# Fitting a minibinder to a methionine loop

A methionine, paired with a second in the same loop, marks this site on the PTS glucose transporter subunit IIA from Faecalicoccus. The binder is a helical miniprotein of 77 residues. All structures and binding effects described here are computed predictions, and nothing has been measured.

Target sequence: MFGFKKNKECVLYSPVNGKTISLEEVPDKVFASKMMGDGIAFELNDVNLYAPCDGELTMVAHTFHAYGFKARNGAEILIHVGLDTVNLNGQGFICVKEKGSKVSVGELIAKVDLDFMKEKGINLITPMVITNSADYKFHCIEPNKVVHAKDDKVIYFE

Starting binder: SMSLSELFRRKLRARLRRQGIDLSDEDLLEYVVRFLDARSRDPELRRVTNPREFLRYAFRFVAREARAERRRRRRRR

Predicted starting complex, target first:
Amino acid sequence: MFGFKKNKECVLYSPVNGKTISLEEVPDKVFASKMMGDGIAFELNDVNLYAPCDGELTMVAHTFHAYGFKARNGAEILIHVGLDTVNLNGQGFICVKEKGSKVSVGELIAKVDLDFMKEKGINLITPMVITNSADYKFHCIEPNKVVHAKDDKVIYFE
Amino acid sequence: SMSLSELFRRKLRARLRRQGIDLSDEDLLEYVVRFLDARSRDPELRRVTNPREFLRYAFRFVAREARAERRRRRRRR
Repeated sequence: MFGFKKNKECVLYSPVNGKTISLEEVPDKVFASKMMGDGIAFELNDVNLYAPCDGELTMVAHTFHAYGFKARNGAEILIHVGLDTVNLNGQGFICVKEKGSKVSVGELIAKVDLDFMKEKGINLITPMVITNSADYKFHCIEPNKVVHAKDDKVIYFE
Repeated sequence: SMSLSELFRRKLRARLRRQGIDLSDEDLLEYVVRFLDARSRDPELRRVTNPREFLRYAFRFVAREARAERRRRRRRR
């Protein structure tokens, strides 16, 4: 490896309009302990989920609450929308992309019905983790920052 | 050094392979997400945070789900 890939995909963008939360503060010990990978989390402010990178949508959960991406630098990304959201059996989610689709930063992936989620008492904290994080050196921005999809970078690769 | 997540995935894949189950990275991730989701419905599993116990439960769940999917594909004829 001659390092040619280091300049291709240097960042991940926010997949949501919301506020950053540090991963260790996620109230799910599996995510907080980095069992699924290292990364960042968000509290959702908006009904939309967007692609965090150019690449491929590699996984769509059958109940539309979780999404996998492969970025151009090879990073494998999991976004899990809310906590305990599988219990909704797909209600409150509309996925507008198919597994295997090519995606670009800021492209709409799914809509989340926040009013429905709030009515049901759903925790909307949304981890975004790099599942193969050991292959990369990177840092995440500070928690408690308001971020906008497409505009704000949240993970910087070395 | 190997992260906790990489060690978990590697050990899970190795156990599955010993049972004749060889999954793509994408399929493995999807089954692991299903396991996380099943945990949310089971108070006993939700309390499991020890990595070795977590791996044991994840393996049992993923193996069951992968075998069920294999049976569904065979019945499509």

Initially, binder helices 1, 2 and 4 gather around the target's M35 and M36, while helix 2 also crosses its strand residues M59 and L78. Each round alters the running best and is compared with it. Residues belong to the binder unless identified as the target's.

## Polar edges of the site

What does S40T+R46V do to the starting design?

The predicted effect is about neutral, so the start remains the running best. Valine cannot keep the salt bridge from R46, on helix 3, to the target's D84, and T40, on helix 2, only grazes that aspartate where serine rested against it. New contacts from S3 and S5 may offset these and other losses.

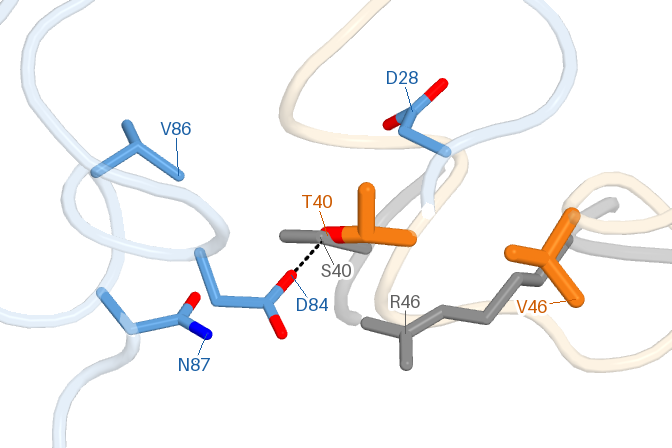
S40T+R46V near the target's D28, D84, V86 and N87, with old side chains gray, new ones orange and target residues blue. The close-ups each come from a single predicted structure, whose polar contacts are dashed; the text goes by what most predictions agree on, which may be fewer bonds.

How does E30G+R46K fare?

Its predicted effect is positive, and it becomes the running best. Glycine gives up most of the contact between position 30, on helix 2, and the target's M59. K46 preserves the salt bridge to the target's D84, which gains a hydrogen bond from S40. A better polar fit there is plausible, but neither change is tested alone.

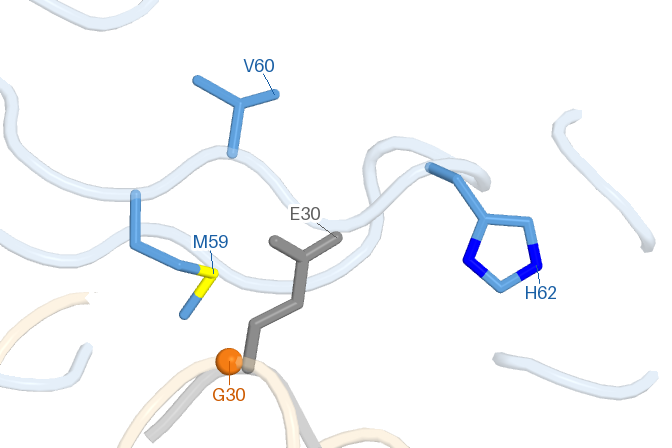
E30G beside the target's M59, V60 and H62.

What comes of S24N+D25S?

The running best stays, as the predicted effect is roughly neutral. Loop position 24 has no lasting target contact either way. On helix 2, serine replaces a negative charge near the target's E76 with a hydrogen bond to it. That looks favorable, so the contacts do not explain the result.

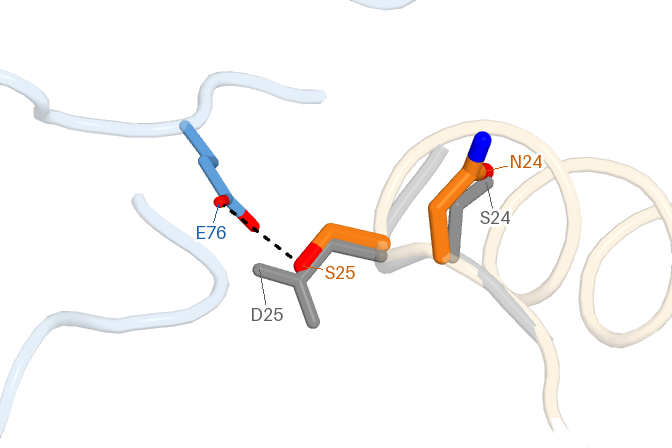
S24N+D25S with the target's E76.

## The methionine loop and its flanks

What happens with R39Q+F54N?

The predicted effect is strongly negative, and the pair is dropped. R39, on helix 2, forms a salt bridge with the target's D28 and leans on its V30; uncharged glutamine loses the bridge and most of that packing. F54, on helix 4, spans the target's V30 and M35, whereas the smaller, polar asparagine reaches only the methionine. Either loss could matter.

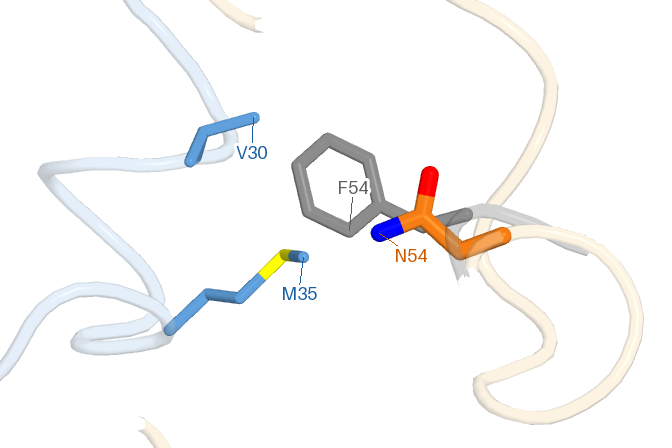
F54N next to the target's V30 and M35.

Where does S3P+D25S leave the design?

About where it was: the predicted effect is neutral, and neither change is kept. Proline, in the opening loop, settles against the target's A134, which serine only brushed. S25 again removes the like charge near the target's E76, this time without a hydrogen bond. These peripheral adjustments seem to add up to little.

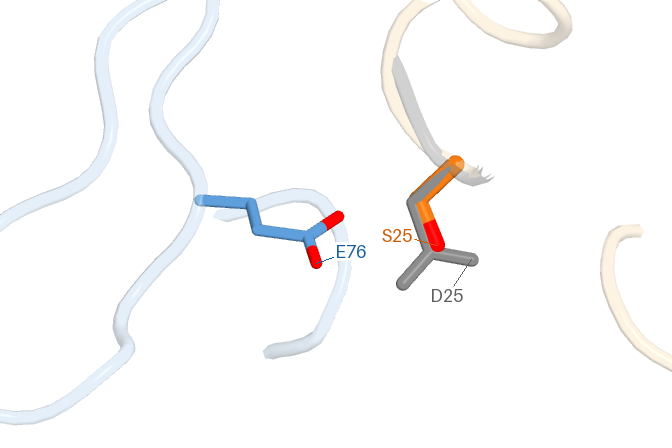
D25S beside the target's E76.

What follows from R9T+S40H?

A negative predicted effect, which leaves the running best in place. From helix 1, R9 makes a salt bridge to the target's E76 and a hydrogen bond to its T131 backbone, and the short threonine makes neither. H40 retains serine's hydrogen bond to the target's D84, while F8 and P51 lose contact with its M35. The lost interactions may explain the decline, though the bulkier H40 could contribute.

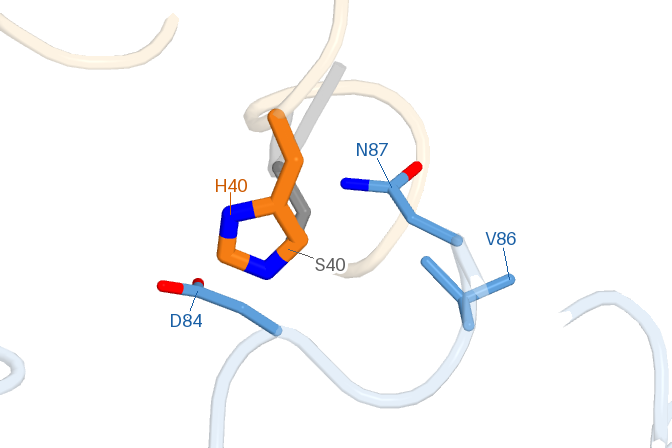
S40H near the target's D84, V86 and N87.

## The hydrophobic surface

How does the design respond to L29I+V33L?

The predicted effect is strongly negative, and both changes are discarded. Beforehand, these helix 2 residues lie against the target's M59, with V33 also meeting its L78. The variant cannot be placed reliably on the target, so its contacts are unknown. Since both replacements are hydrophobic, the problem may be their shape or size.

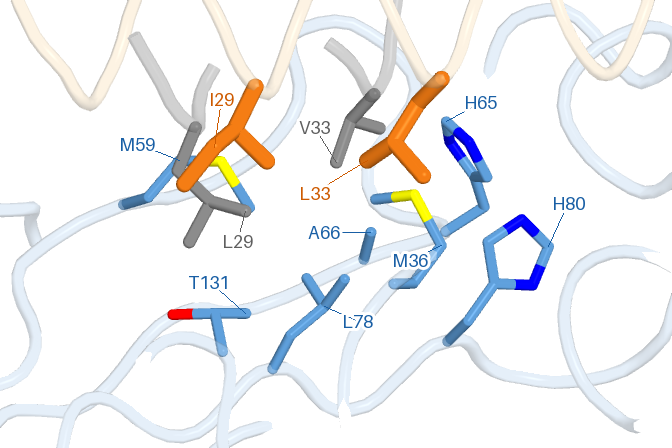
L29I+V33L with target residues including M36, M59, A66 and L78.

What about E26Y+V32L, also on helix 2?

This pair is set aside with a large negative predicted effect. Tyrosine keeps glutamate's contact with the target's T58 and adds packing and a hydrogen bond to its K70. Leucine, though larger than valine, nearly loses touch with the target's M36. Added bulk at either position may keep the helix from seating well.

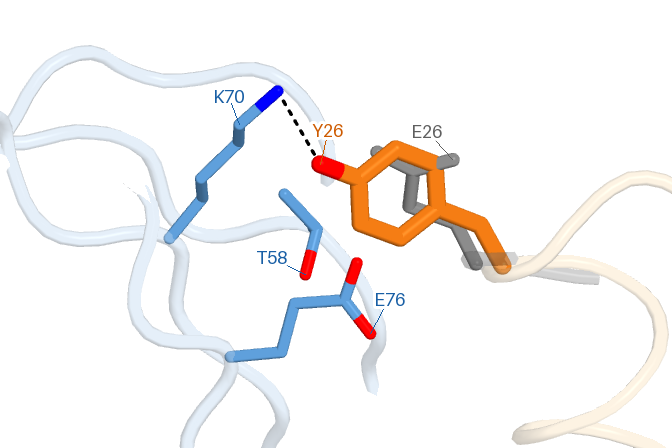
E26Y among the target's T58, K70 and E76.

And V32L+F54H?

Again the predicted effect is strongly negative, and the running best stands. L32 once more only skims the target's M36. H54 keeps the target's M35 but loses its V30, and L4, L36 and P51 come away from the methionine pair. A smaller, more polar ring probably covers this patch less well, although V32L could also be responsible.

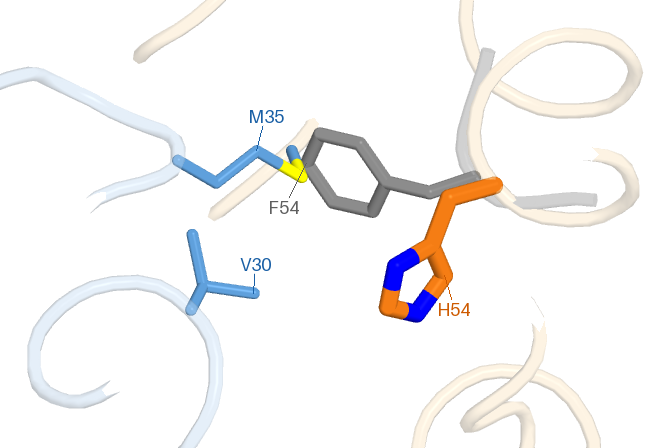
F54H alongside the target's V30 and M35.

What is the result of L4N+G30E?

With an essentially neutral predicted effect, it is not carried forward. Asparagine, on helix 1, gives up leucine's contact with the target's M35. The restored E30 lies against the target's M59 and forms a salt bridge with its K99. Loss and gain may cancel, or both may be minor.

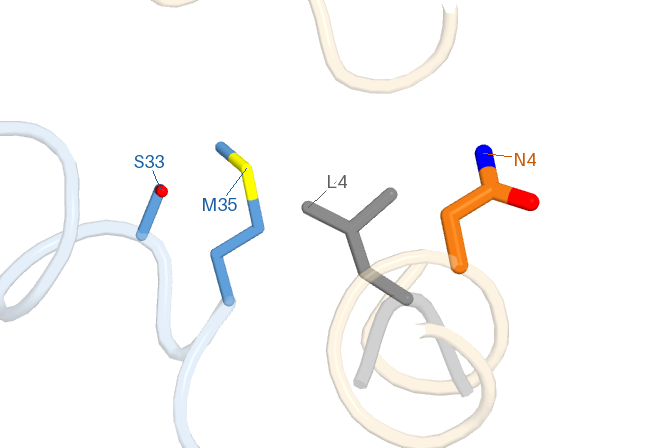
L4N near the target's S33 and M35.

## Around the target's E76

How does D25S+E26A turn out?

The predicted effect is positive, giving a new running best. Two neighboring acids leave helix 2: S25 hydrogen-bonds to the target's E76, and A26 only brushes its T58 and M59, where glutamate rested on the threonine. Less negative charge near the target's glutamate may be the benefit. The earlier pairs containing D25S were neutral, which points toward E26A or the combination without separating them.

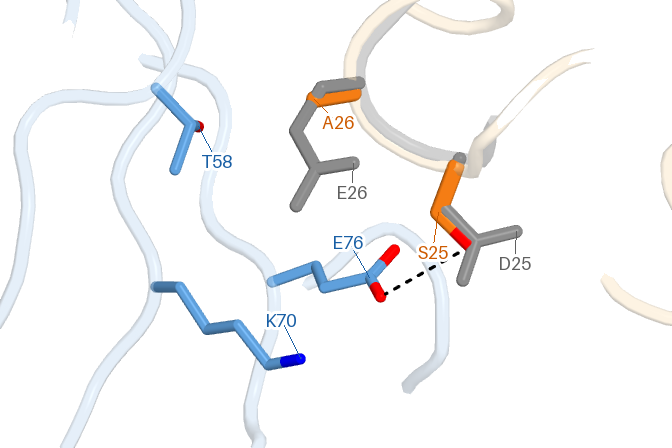
D25S+E26A with the target's T58, K70 and E76.

What does R9H+S40A do?

It joins the running best, with a positive predicted effect. Histidine gives up arginine's salt bridge to the target's E76, instead hydrogen-bonding to the target's M36 backbone and nestling against that residue and its T131. F8 and F54 now reach the same methionine, while V33 trades the target's L78 for its A66. A40 touches the target's D84 without serine's hydrogen bond. A closer fit around the methionine may outweigh the lost polar contacts, though the credit belongs to the pair.

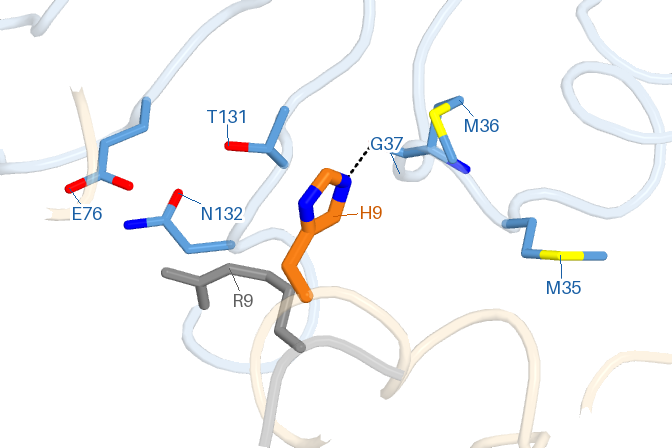
R9H amid the target's M35, M36, G37, E76, T131 and N132.

What if H9R+A26E restores two original residues?

Here the predicted effect is negative, so H9 and A26 stay. Arginine recovers its salt bridge to the target's E76, and E26 returns to the target's T58. However, the target's M36 loses the histidine's hydrogen bond and its contacts with F8 and F54. This fits a preference for enclosing the methionine, although the restored acid may also carry a cost.

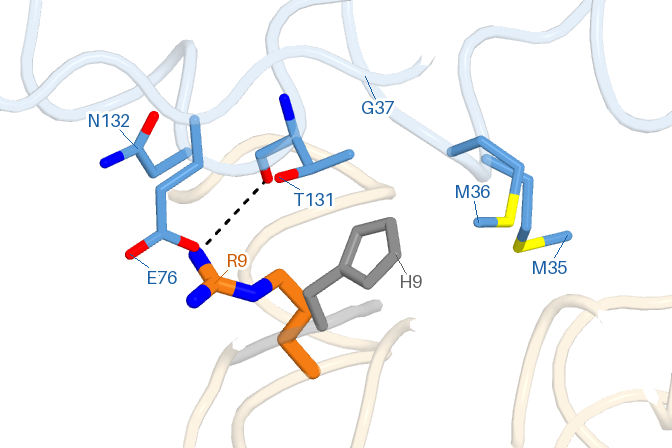
H9R with target residues including M36, E76, T131 and N132.

## The target's V30 patch and the binder's periphery

How does R39T+F54I compare?

Its predicted effect is strongly negative, and it is not adopted. T39 has no lasting target contact, forfeiting arginine's hold on the target's D28 and V30. I54 meets only the target's M35, where phenylalanine also covers its V30 and M36. The salt bridge from K46 to the target's D84 disappears too. Hydrophobic character may not replace the ring's reach, but the loss of R39 clouds that inference.

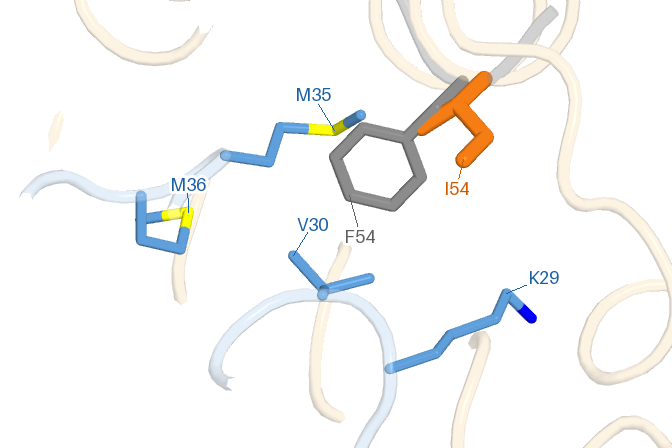
F54I near the target's K29, V30, M35 and M36.

What is the effect of E53R+R74G?

It is predicted to be about neutral, and the running best is unchanged. Neither helix 4 position engages the target steadily before or after, which probably explains why even a charge reversal is tolerated.

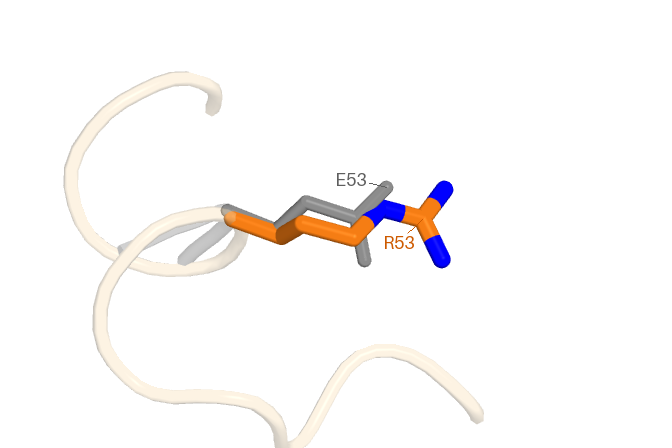
E53R, with no target residue near enough to draw.

How does L4P+R18A fare?

Neutral also describes this predicted effect, and the pair is left behind. Both helix 1 positions lack persistent target contacts in the running best and in the variant. Proline can disrupt a helix, but is often accommodated near its beginning, as it may be here.

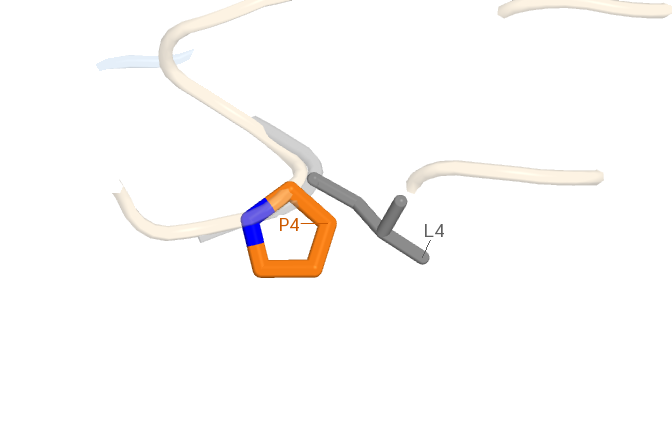
L4P, with no target residue within drawing distance.

## The whole interface

The best design overall carries R9H+D25S+E26A+E30G+S40A+R46K. Relative to the start, the predicted effect is strongly positive, and the interface is modelled with confidence.

Final binder: SMSLSELFHRKLRARLRRQGIDLSSADLLGYVVRFLDARARDPELKRVTNPREFLRYAFRFVAREARAERRRRRRRR

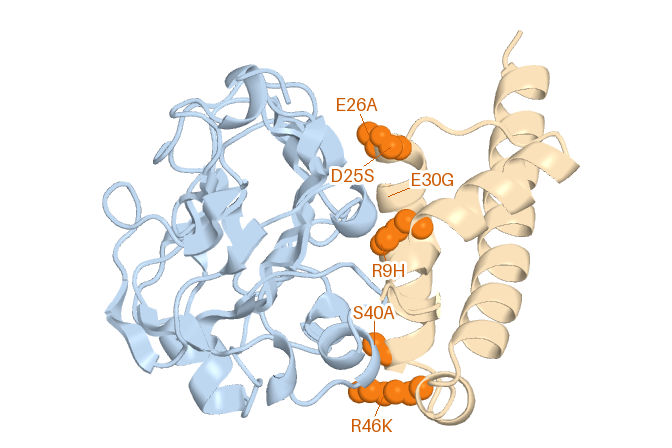
The final complex, with the target pale blue, the binder pale orange and side chains that differ from the start as orange spheres.

What does this target want from a binder?

The predictions favor a close hydrophobic fit around the target's M35 and M36, supplied by F8, V32, L36, P51 and the broad ring of F54, with H9 bonding to the loop's backbone. L29 and V33 extend that fit across the target's M59, A66 and L78.

Around this center, they favor positive side chains at 39 and 46, facing the target's D28 and D84, and small, uncharged ones at 25 and 26, near its E76 and T58. Small residues suffice at 30 and 40. D37 and R41 hydrogen-bond to the target's H65 and N89, respectively, though no round tests them.

The predictions argue against enlarging or reshaping the aliphatic residues of helix 2, shortening R39 or replacing F54, with the caution that every such change came with a partner. They also suggest that an extra salt bridge or hydrogen bond is a poor trade for a looser fit around the target's methionines.